User: What is the target?

Expert: It is a gammaproteobacterial DNA primase, possibly just one domain of the enzyme that makes RNA primers for DNA replication. The binder is a 124-residue nanobody. All binding effects here are predictions drawn from modelled structures, and nothing is measured.

User: Here are the sequences.

Target: MAGRIPRTFIDDLITRVDIVDLIDNYVSLRKSGRNYTALCPFHNEKTPSFTVSSDKQFYYCFGCGAHGTAITFLMNYAHLNFPSHQNPHIRCQRQT

Starting nanobody: QVQLVESGGGLVQAGGSLTLSCVASGRTDSLSIMGWFRQAPGKEREFVAAISLRYDMTNYADSVKGRFTISRDDAKNTVYLQMNSLKPEETAVYYCAAVLSEGGAFVRDKIDYWGQGTQVTVSS

Predicted structure:
Amino acid sequence: MAGRIPRTFIDDLITRVDIVDLIDNYVSLRKSGRNYTALCPFHNEKTPSFTVSSDKQFYYCFGCGAHGTAITFLMNYAHLNFPSHQNPHIRCQRQT
Amino acid sequence: QVQLVESGGGLVQAGGSLTLSCVASGRTDSLSIMGWFRQAPGKEREFVAAISLRYDMTNYADSVKGRFTISRDDAKNTVYLQMNSLKPEETAVYYCAAVLSEGGAFVRDKIDYWGQGTQVTVSS
Repeated sequence: MAGRIPRTFIDDLITRVDIVDLIDNYVSLRKSGRNYTALCPFHNEKTPSFTVSSDKQFYYCFGCGAHGTAITFLMNYAHLNFPSHQNPHIRCQRQT
Repeated sequence: QVQLVESGGGLVQAGGSLTLSCVASGRTDSLSIMGWFRQAPGKEREFVAAISLRYDMTNYADSVKGRFTISRDDAKNTVYLQMNSLKPEETAVYYCAAVLSEGGAFVRDKIDYWGQGTQVTVSS
């Protein structure tokens, strides 16, 4: 991508990415009513506490507090799995 | 400080319904998650349901999915647990629980505030 990315373009990308389809590429989501659940990729657990809402386009793990949008998930997941080959100072951004 | 007060417990026939309420008072703007645990006689306190106060995300124990619904009323600082199709094995003391913003997790040993509990008895 060239130069600075306008904020309105980032907002459009967020609304176009389906969080369930995105996250399902990385964790085994199971449909549970209107939501999806899984074991959380950000902490160790034996009982699924990682929840993804298609309606809200948001995830929240009740076992560790990790949460955010699809882009937040990608940034945190990439940092988790590739810290030595990526910018180690990438930080999770708060979403509005 | 935060105080949690439950209400709505009682005696109900199997297959019946009850609504529990939990009113939070004090410095409630510091809370991130509210929800419910329950404790049957001789058992450990177990998770029932939780709601994120900022994001309205919900989570349920597998045993109650489809029958219990957690909700909230921001104006009243109140969280509700609608319990439908109740079973005798759901007889327990139900505790409201809350977590500060810094905690962010809703697990038994990370709960910051507990209510006094309300008895729910489901007769066969």

Where is the site?

Expert: It centres on the target's strand residues Phe58 to Tyr60 and the following loop, through Phe62 to His67. The nanobody approaches with all three CDR loops. Numbering is sequential along each chain, without an antibody scheme.

User: The binder's Ser52, in CDR2, rests against the target's Tyr60 and Phe62. Will S52R let it engage more strongly?

Expert: No, less strongly, the prediction says. Arg52 meets the same rings, but the binder's Tyr55 loses the target's Tyr60 and His67 while gaining Lys56. The long, charged side chain probably crowds its neighbours.

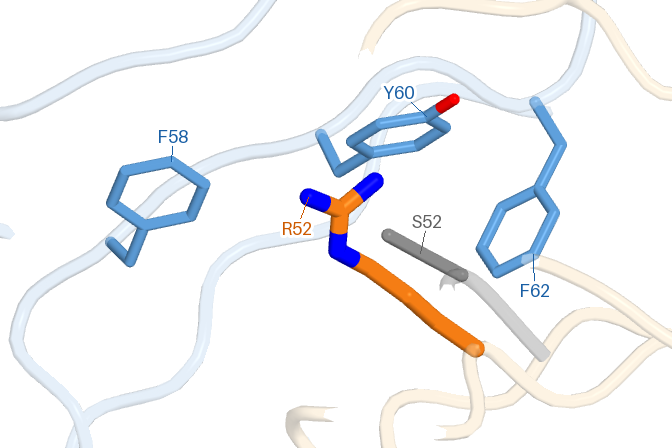
S52R beside the target's Phe58, Tyr60 and Phe62, with the old side chain gray, the new one orange and target residues blue. Each close-up shows one of several predicted models, with close polar atoms joined by dashes; the text goes by what most predictions agree on, which may be fewer bonds.

User: The binder's Arg54 has no consistent target contact. Give me a call on R54K: keep, cut, or indifferent?

Expert: Indifferent; predicted binding is flat. Lysine retains the charge and also finds no steady partner. The starting design remains the current lead.

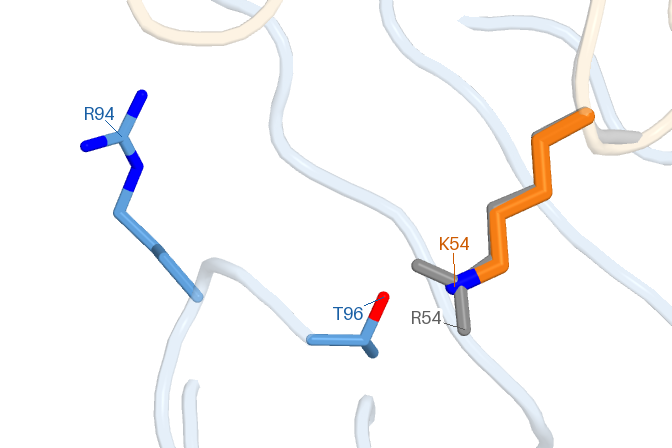
R54K with the target's Arg94 and Thr96.

User: The binder's Ile33, in CDR1, lies against the target's Tyr60 and Phe62. Is the I33A candidate a poorer binder than the current lead?

Expert: Yes, a poorer one in the model. Ala33 reaches only Phe62, and the binder's Gly104 loses its backbone hydrogen bond to Tyr60. A methyl group seems too small to cover both rings.

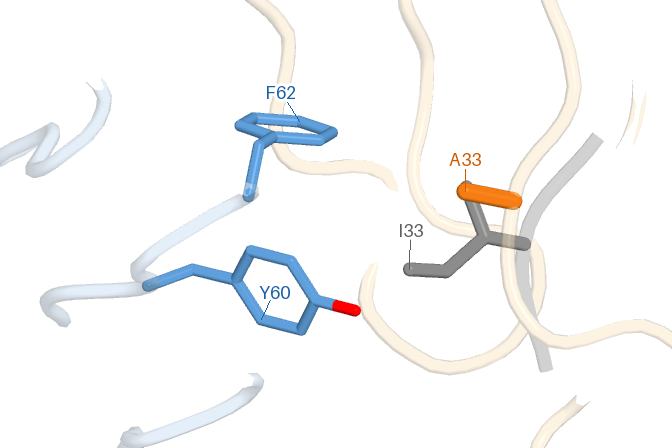
I33A beside the target's Tyr60 and Phe62.

User: Will I33N with S52P, replacing two residues that touch those rings, strengthen engagement?

Expert: No, predicted binding is far weaker. The nanobody docks differently, with Asn33 hydrogen-bonding to the target's Gly65 backbone and Pro52 against its His67. Lost hydrophobic contact or a constrained CDR2 could be responsible.

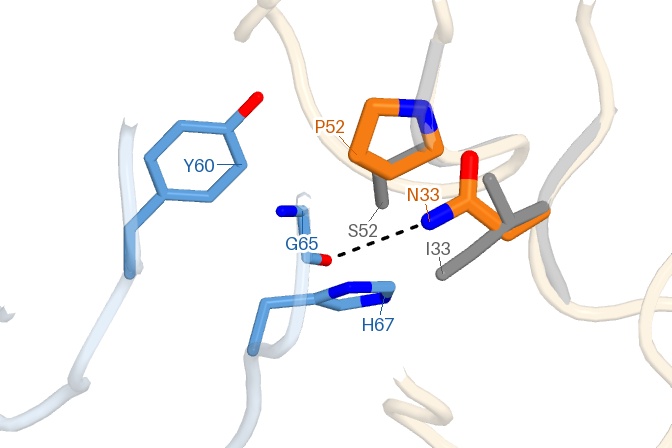
I33N and S52P with the target's Tyr60, Gly65 and His67, the old binder overlaid on the new pose.

User: What is your call on I33Y, at that same binder position against Tyr60 and Phe62?

Expert: Cut; predicted binding worsens sharply. No reliable docking emerges, so there are no contacts to interpret. Tyrosine may be too bulky here.

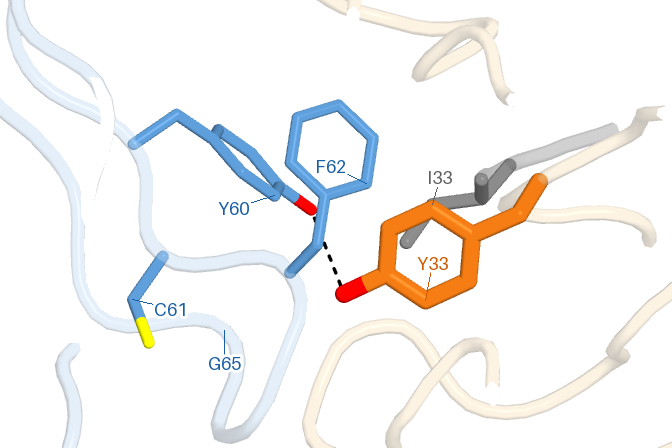
I33Y with the target's Tyr60, Cys61, Phe62 and Gly65.

User: The binder's Arg54 lacks a steady partner, while its Ala105, in CDR3, nestles against the target's Gly63 and Cys64. Is R54W with A105N a poorer binder?

Expert: Yes, it is predicted to be poorer. Trp54 finds no partner either, and Asn105 only grazes the target's Phe62, Gly63 and Cys64. Losing alanine's close fit is a plausible cause, though neither edit is isolated.

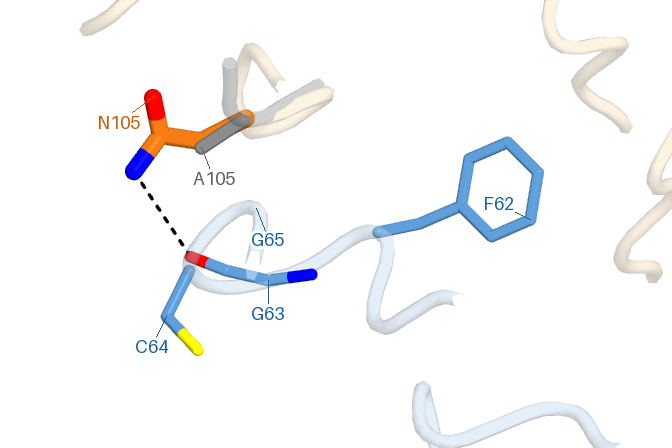
A105N beside the target's loop from Phe62 to Gly65.

User: The binder's Asn59, in CDR2, touches the target's Phe62. Will N59L let it engage more strongly?

Expert: Yes, more strongly in the model, and this becomes the current lead. Leu59 keeps Phe62 and adds the target's Ser49 and Thr51. Leucine's shape and nonpolar surface probably suit this patch, outweighing CDR3's loss of the Tyr60 hydrogen bond and Cys64 contact.

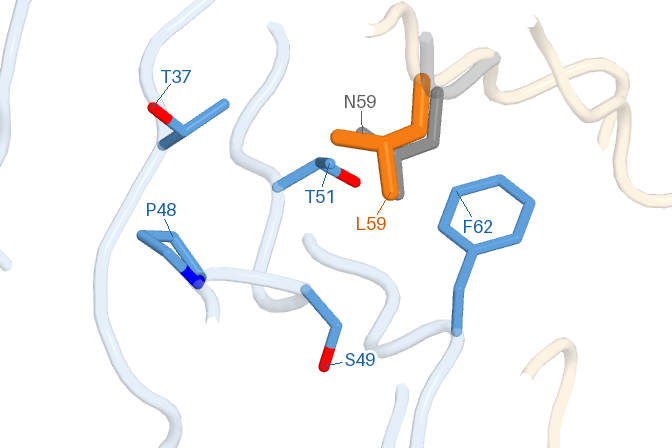
N59L among the target's Thr37, Pro48, Ser49, Thr51 and Phe62.

User: Now the binder's Ile33 touches the target's Phe62, Ser52 touches Tyr60 and Phe62, and Gly104 skims Phe62 and Gly65. Keep, cut, or indifferent on I33V, S52N and G104A together?

Expert: Keep; predicted binding improves, and all three join the current lead. Val33 meets both rings, Asn52 brushes them, and Ala104 restores the backbone hydrogen bond to Tyr60. The binder's Met57 and Thr58 pick up the target's Asn35, while its Tyr55 trades Tyr60 and His67 for Lys56. The loops may settle better, but no single edit can take the credit.

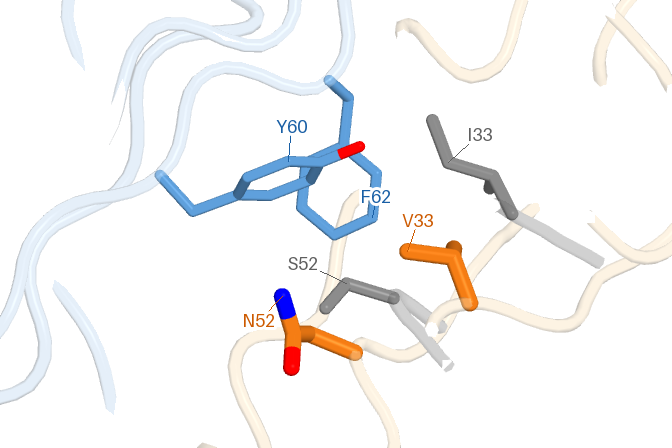
I33V and S52N beside the target's Tyr60 and Phe62.

User: The binder's Ile51 grazes the target's Phe62, and its Gly103 grazes Cys64, Gly65 and His67. Is I51S with G103L a poorer binder?

Expert: Yes, poorer by prediction. Ser51 still grazes Phe62 and Leu103 presses on Gly65, but the binder's Ala104 loses its Tyr60 hydrogen bond and Ala105 leaves Cys64. Leucine may displace CDR3, or serine may weaken CDR2's support.

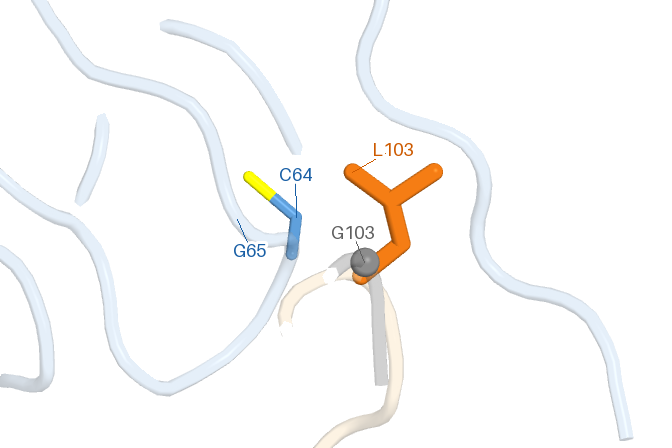
G103L with the target's Cys64 and Gly65, the old binder overlaid on the new pose.

User: The binder's Leu100 makes no lasting target contact. Will L100R strengthen engagement?

Expert: No, the model has it binding about as strongly. Arg100 also stays clear of the target, which likely explains the tolerance. Leucine stays.

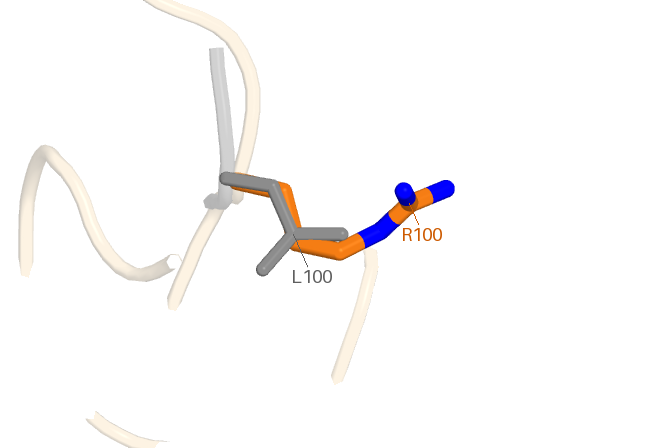
L100R, with no target residue near enough to draw.

User: The binder's Glu102 lies against the target's His67, and its Ala105 against Cys64. Your call on E102T with A105Y?

Expert: Cut; predicted binding is much worse. Thr102 loses steady contact, and although Tyr105 meets Gly63 and Cys64, the binder's Met57 loses the target's Asn35 and Phe58. The shorter threonine, the bulky ring or both could be responsible.

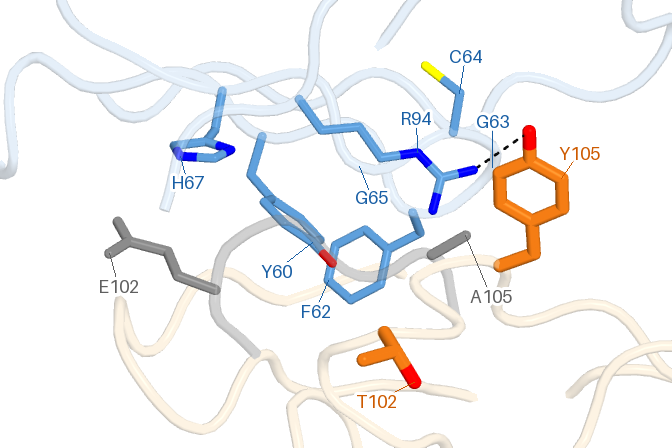
E102T and A105Y near the target's Phe62, Gly63, Cys64 and His67.

User: The binder's Phe106 makes a backbone-to-backbone hydrogen bond with the target's Phe62. Is F106Y a poorer binder?

Expert: Yes, the prediction is poorer. Tyr106 lies against the target's Thr47, Ser49 and Phe62, but the backbone bond no longer appears, and the binder's Met57 again loses Asn35 and Phe58. Accommodating the hydroxyl may pull the loops out of alignment.

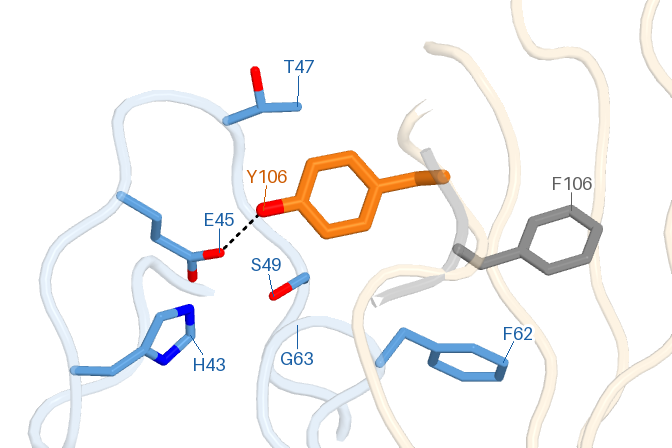
F106Y with the target's Thr47, Ser49 and Phe62, the old binder overlaid on the new pose.

User: The binder's Leu59 now sits against the target's Ser49 and Phe62. Will L59I let it engage more strongly?

Expert: No, far less strongly in the model. Ile59 touches both, plus Thr51, yet the pose shifts. The binder's Met57 loses the target's Asn35 and Phe62, and its Tyr55 loses Lys56. Isoleucine branches nearer the backbone than leucine or asparagine, suggesting that shape matters as well as hydrophobicity.

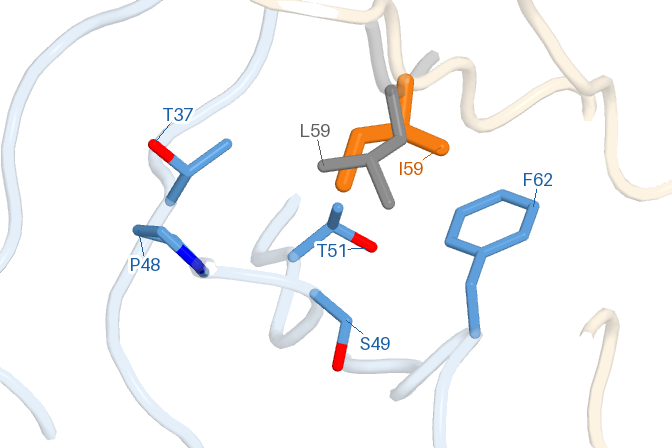
L59I among the target's Ser49, Thr51 and Phe62.

User: The binder's Tyr55 touches the target's Lys56 and Phe58. Its Met57 spans Asn35, Thr51, Ser53, Phe58 to Tyr60, and Phe62. Keep, cut, or indifferent on Y55F with M57Y?

Expert: Cut; predicted binding falls steeply, and the model finds no convincing placement. A rigid ring may not fit where flexible methionine does, although the lost hydroxyl at 55 could contribute.

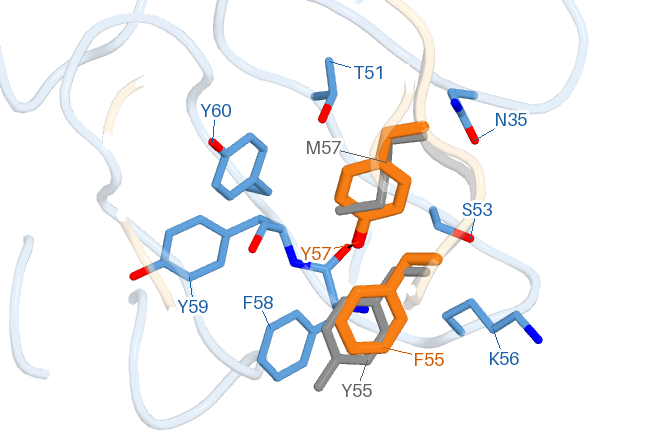
Y55F and M57Y with the target's Asn35, Thr51, Lys56, Phe58 and Tyr60.

User: The binder's Val33 meets the target's Tyr60 and Phe62, and its Ile51 brushes Phe62. Is V33F with I51P a poorer binder?

Expert: Yes, far poorer by prediction, with no dependable docking. That echoes I33Y and fits a size limit at 33, but proline could also disrupt the strand leading into CDR2.

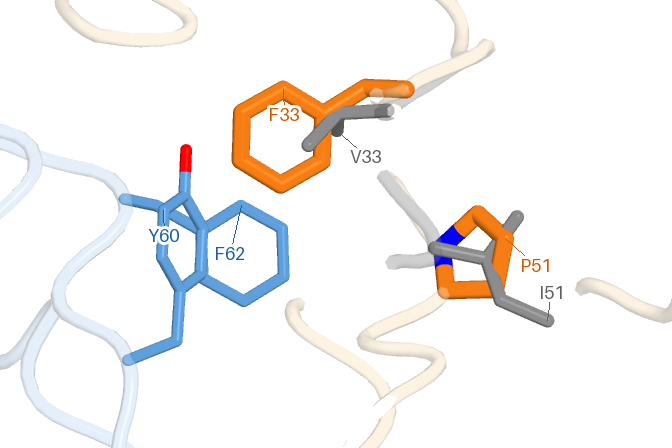
V33F and I51P with the target's Tyr60 and Phe62, the candidate overlaid on the earlier design's pose.

User: The binder's Asn52 only skims the target's Tyr60 and Phe62. Will N52G strengthen engagement?

Expert: No, predicted binding is far weaker. Gly52 retains just a faint contact with Phe62. So small a contact change does not explain the drop; glycine may make CDR2 too flexible.

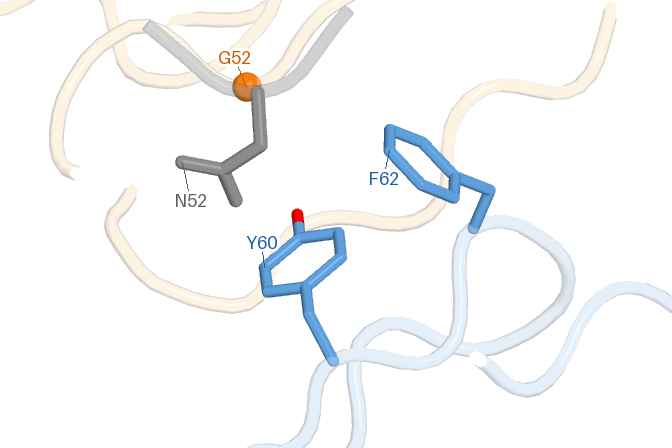
N52G beside the target's Tyr60 and Phe62.

User: The binder's Ile51 grazes the target's Phe62, Tyr55 touches Lys56 and Phe58, and Val107 touches Gly63. Your call on I51V, Y55L and V107A together?

Expert: Cut; modelled binding worsens. Val51 still grazes Phe62, Leu55 keeps only Phe58, and Ala107 just brushes Phe62 and Gly63. The binder's Thr58 also loses its hydrogen bonds to the target's Asn35. Shrinking three side chains probably loosens the fit, with each one's share unclear.

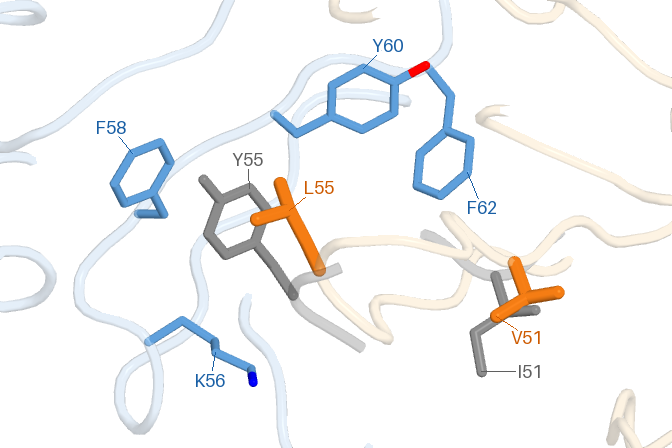
I51V and Y55L with the target's Lys56, Phe58, Tyr60 and Phe62.

User: The binder's Ser101 has no steady contact, and its Gly103 skims the target's Cys64, Gly65 and His67. Is S101G with G103S a poorer binder?

Expert: No, it is predicted to be better, and it becomes the current lead. Neither position changes its contacts, but the binder's Glu102, between them, gains a backbone hydrogen bond to His67. Moving the glycine may let CDR3 bend more favorably.

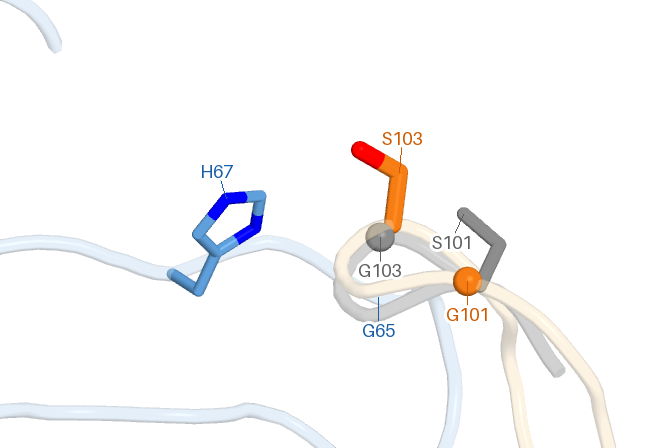
S101G and G103S beside the target's Gly65 and His67.

User: Which design is best overall?

Expert: That last candidate, which carries I33V, S52N, N59L, S101G, G103S and G104A. It is predicted to bind far better than the start, with a confidently modelled interface.

Final nanobody: QVQLVESGGGLVQAGGSLTLSCVASGRTDSLSVMGWFRQAPGKEREFVAAINLRYDMTLYADSVKGRFTISRDDAKNTVYLQMNSLKPEETAVYYCAAVLGESAAFVRDKIDYWGQGTQVTVSS

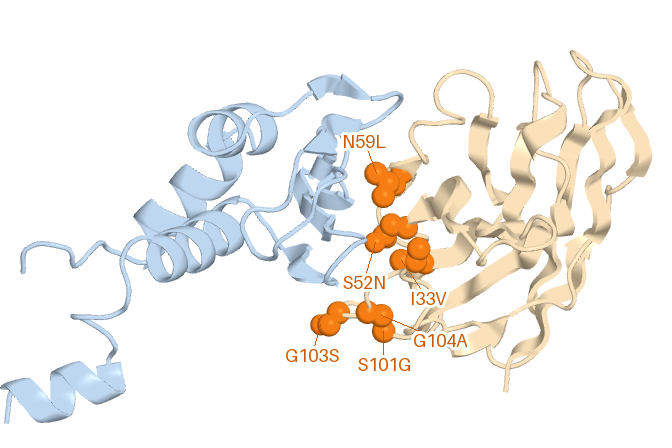
The final complex, with the target pale blue, the binder pale orange and side chains that differ from the start as orange spheres.

User: What does this target want from a binder?

Expert: The predictions favor close coverage of the target's Tyr60 and Phe62. On the binder, that means a medium aliphatic residue such as valine or isoleucine at 33, and a compact polar one such as asparagine or serine at 52. Flexible Met57 spreads across the target's strands, Tyr55 meets its Lys56 and Phe58, and Thr58 hydrogen-bonds to its Asn35. Position 59 prefers leucine, against the target's Ser49 and Phe62.

In CDR3, the favored design makes backbone hydrogen bonds from Glu102, Ala104 and Phe106 to the target's His67, Tyr60 and Phe62, respectively. It keeps small residues at 101 and from 103 to 105. Positions 54 and 100 lack steady contacts and tolerate lysine and arginine, respectively.

The predictions argue against alanine or an aromatic ring at 33, arginine or glycine at 52, isoleucine at 59 and tyrosine at 106. Prolines at 51 or 52 and bulkier residues at 57, 103 or 105 also look risky, though they appear only alongside other edits.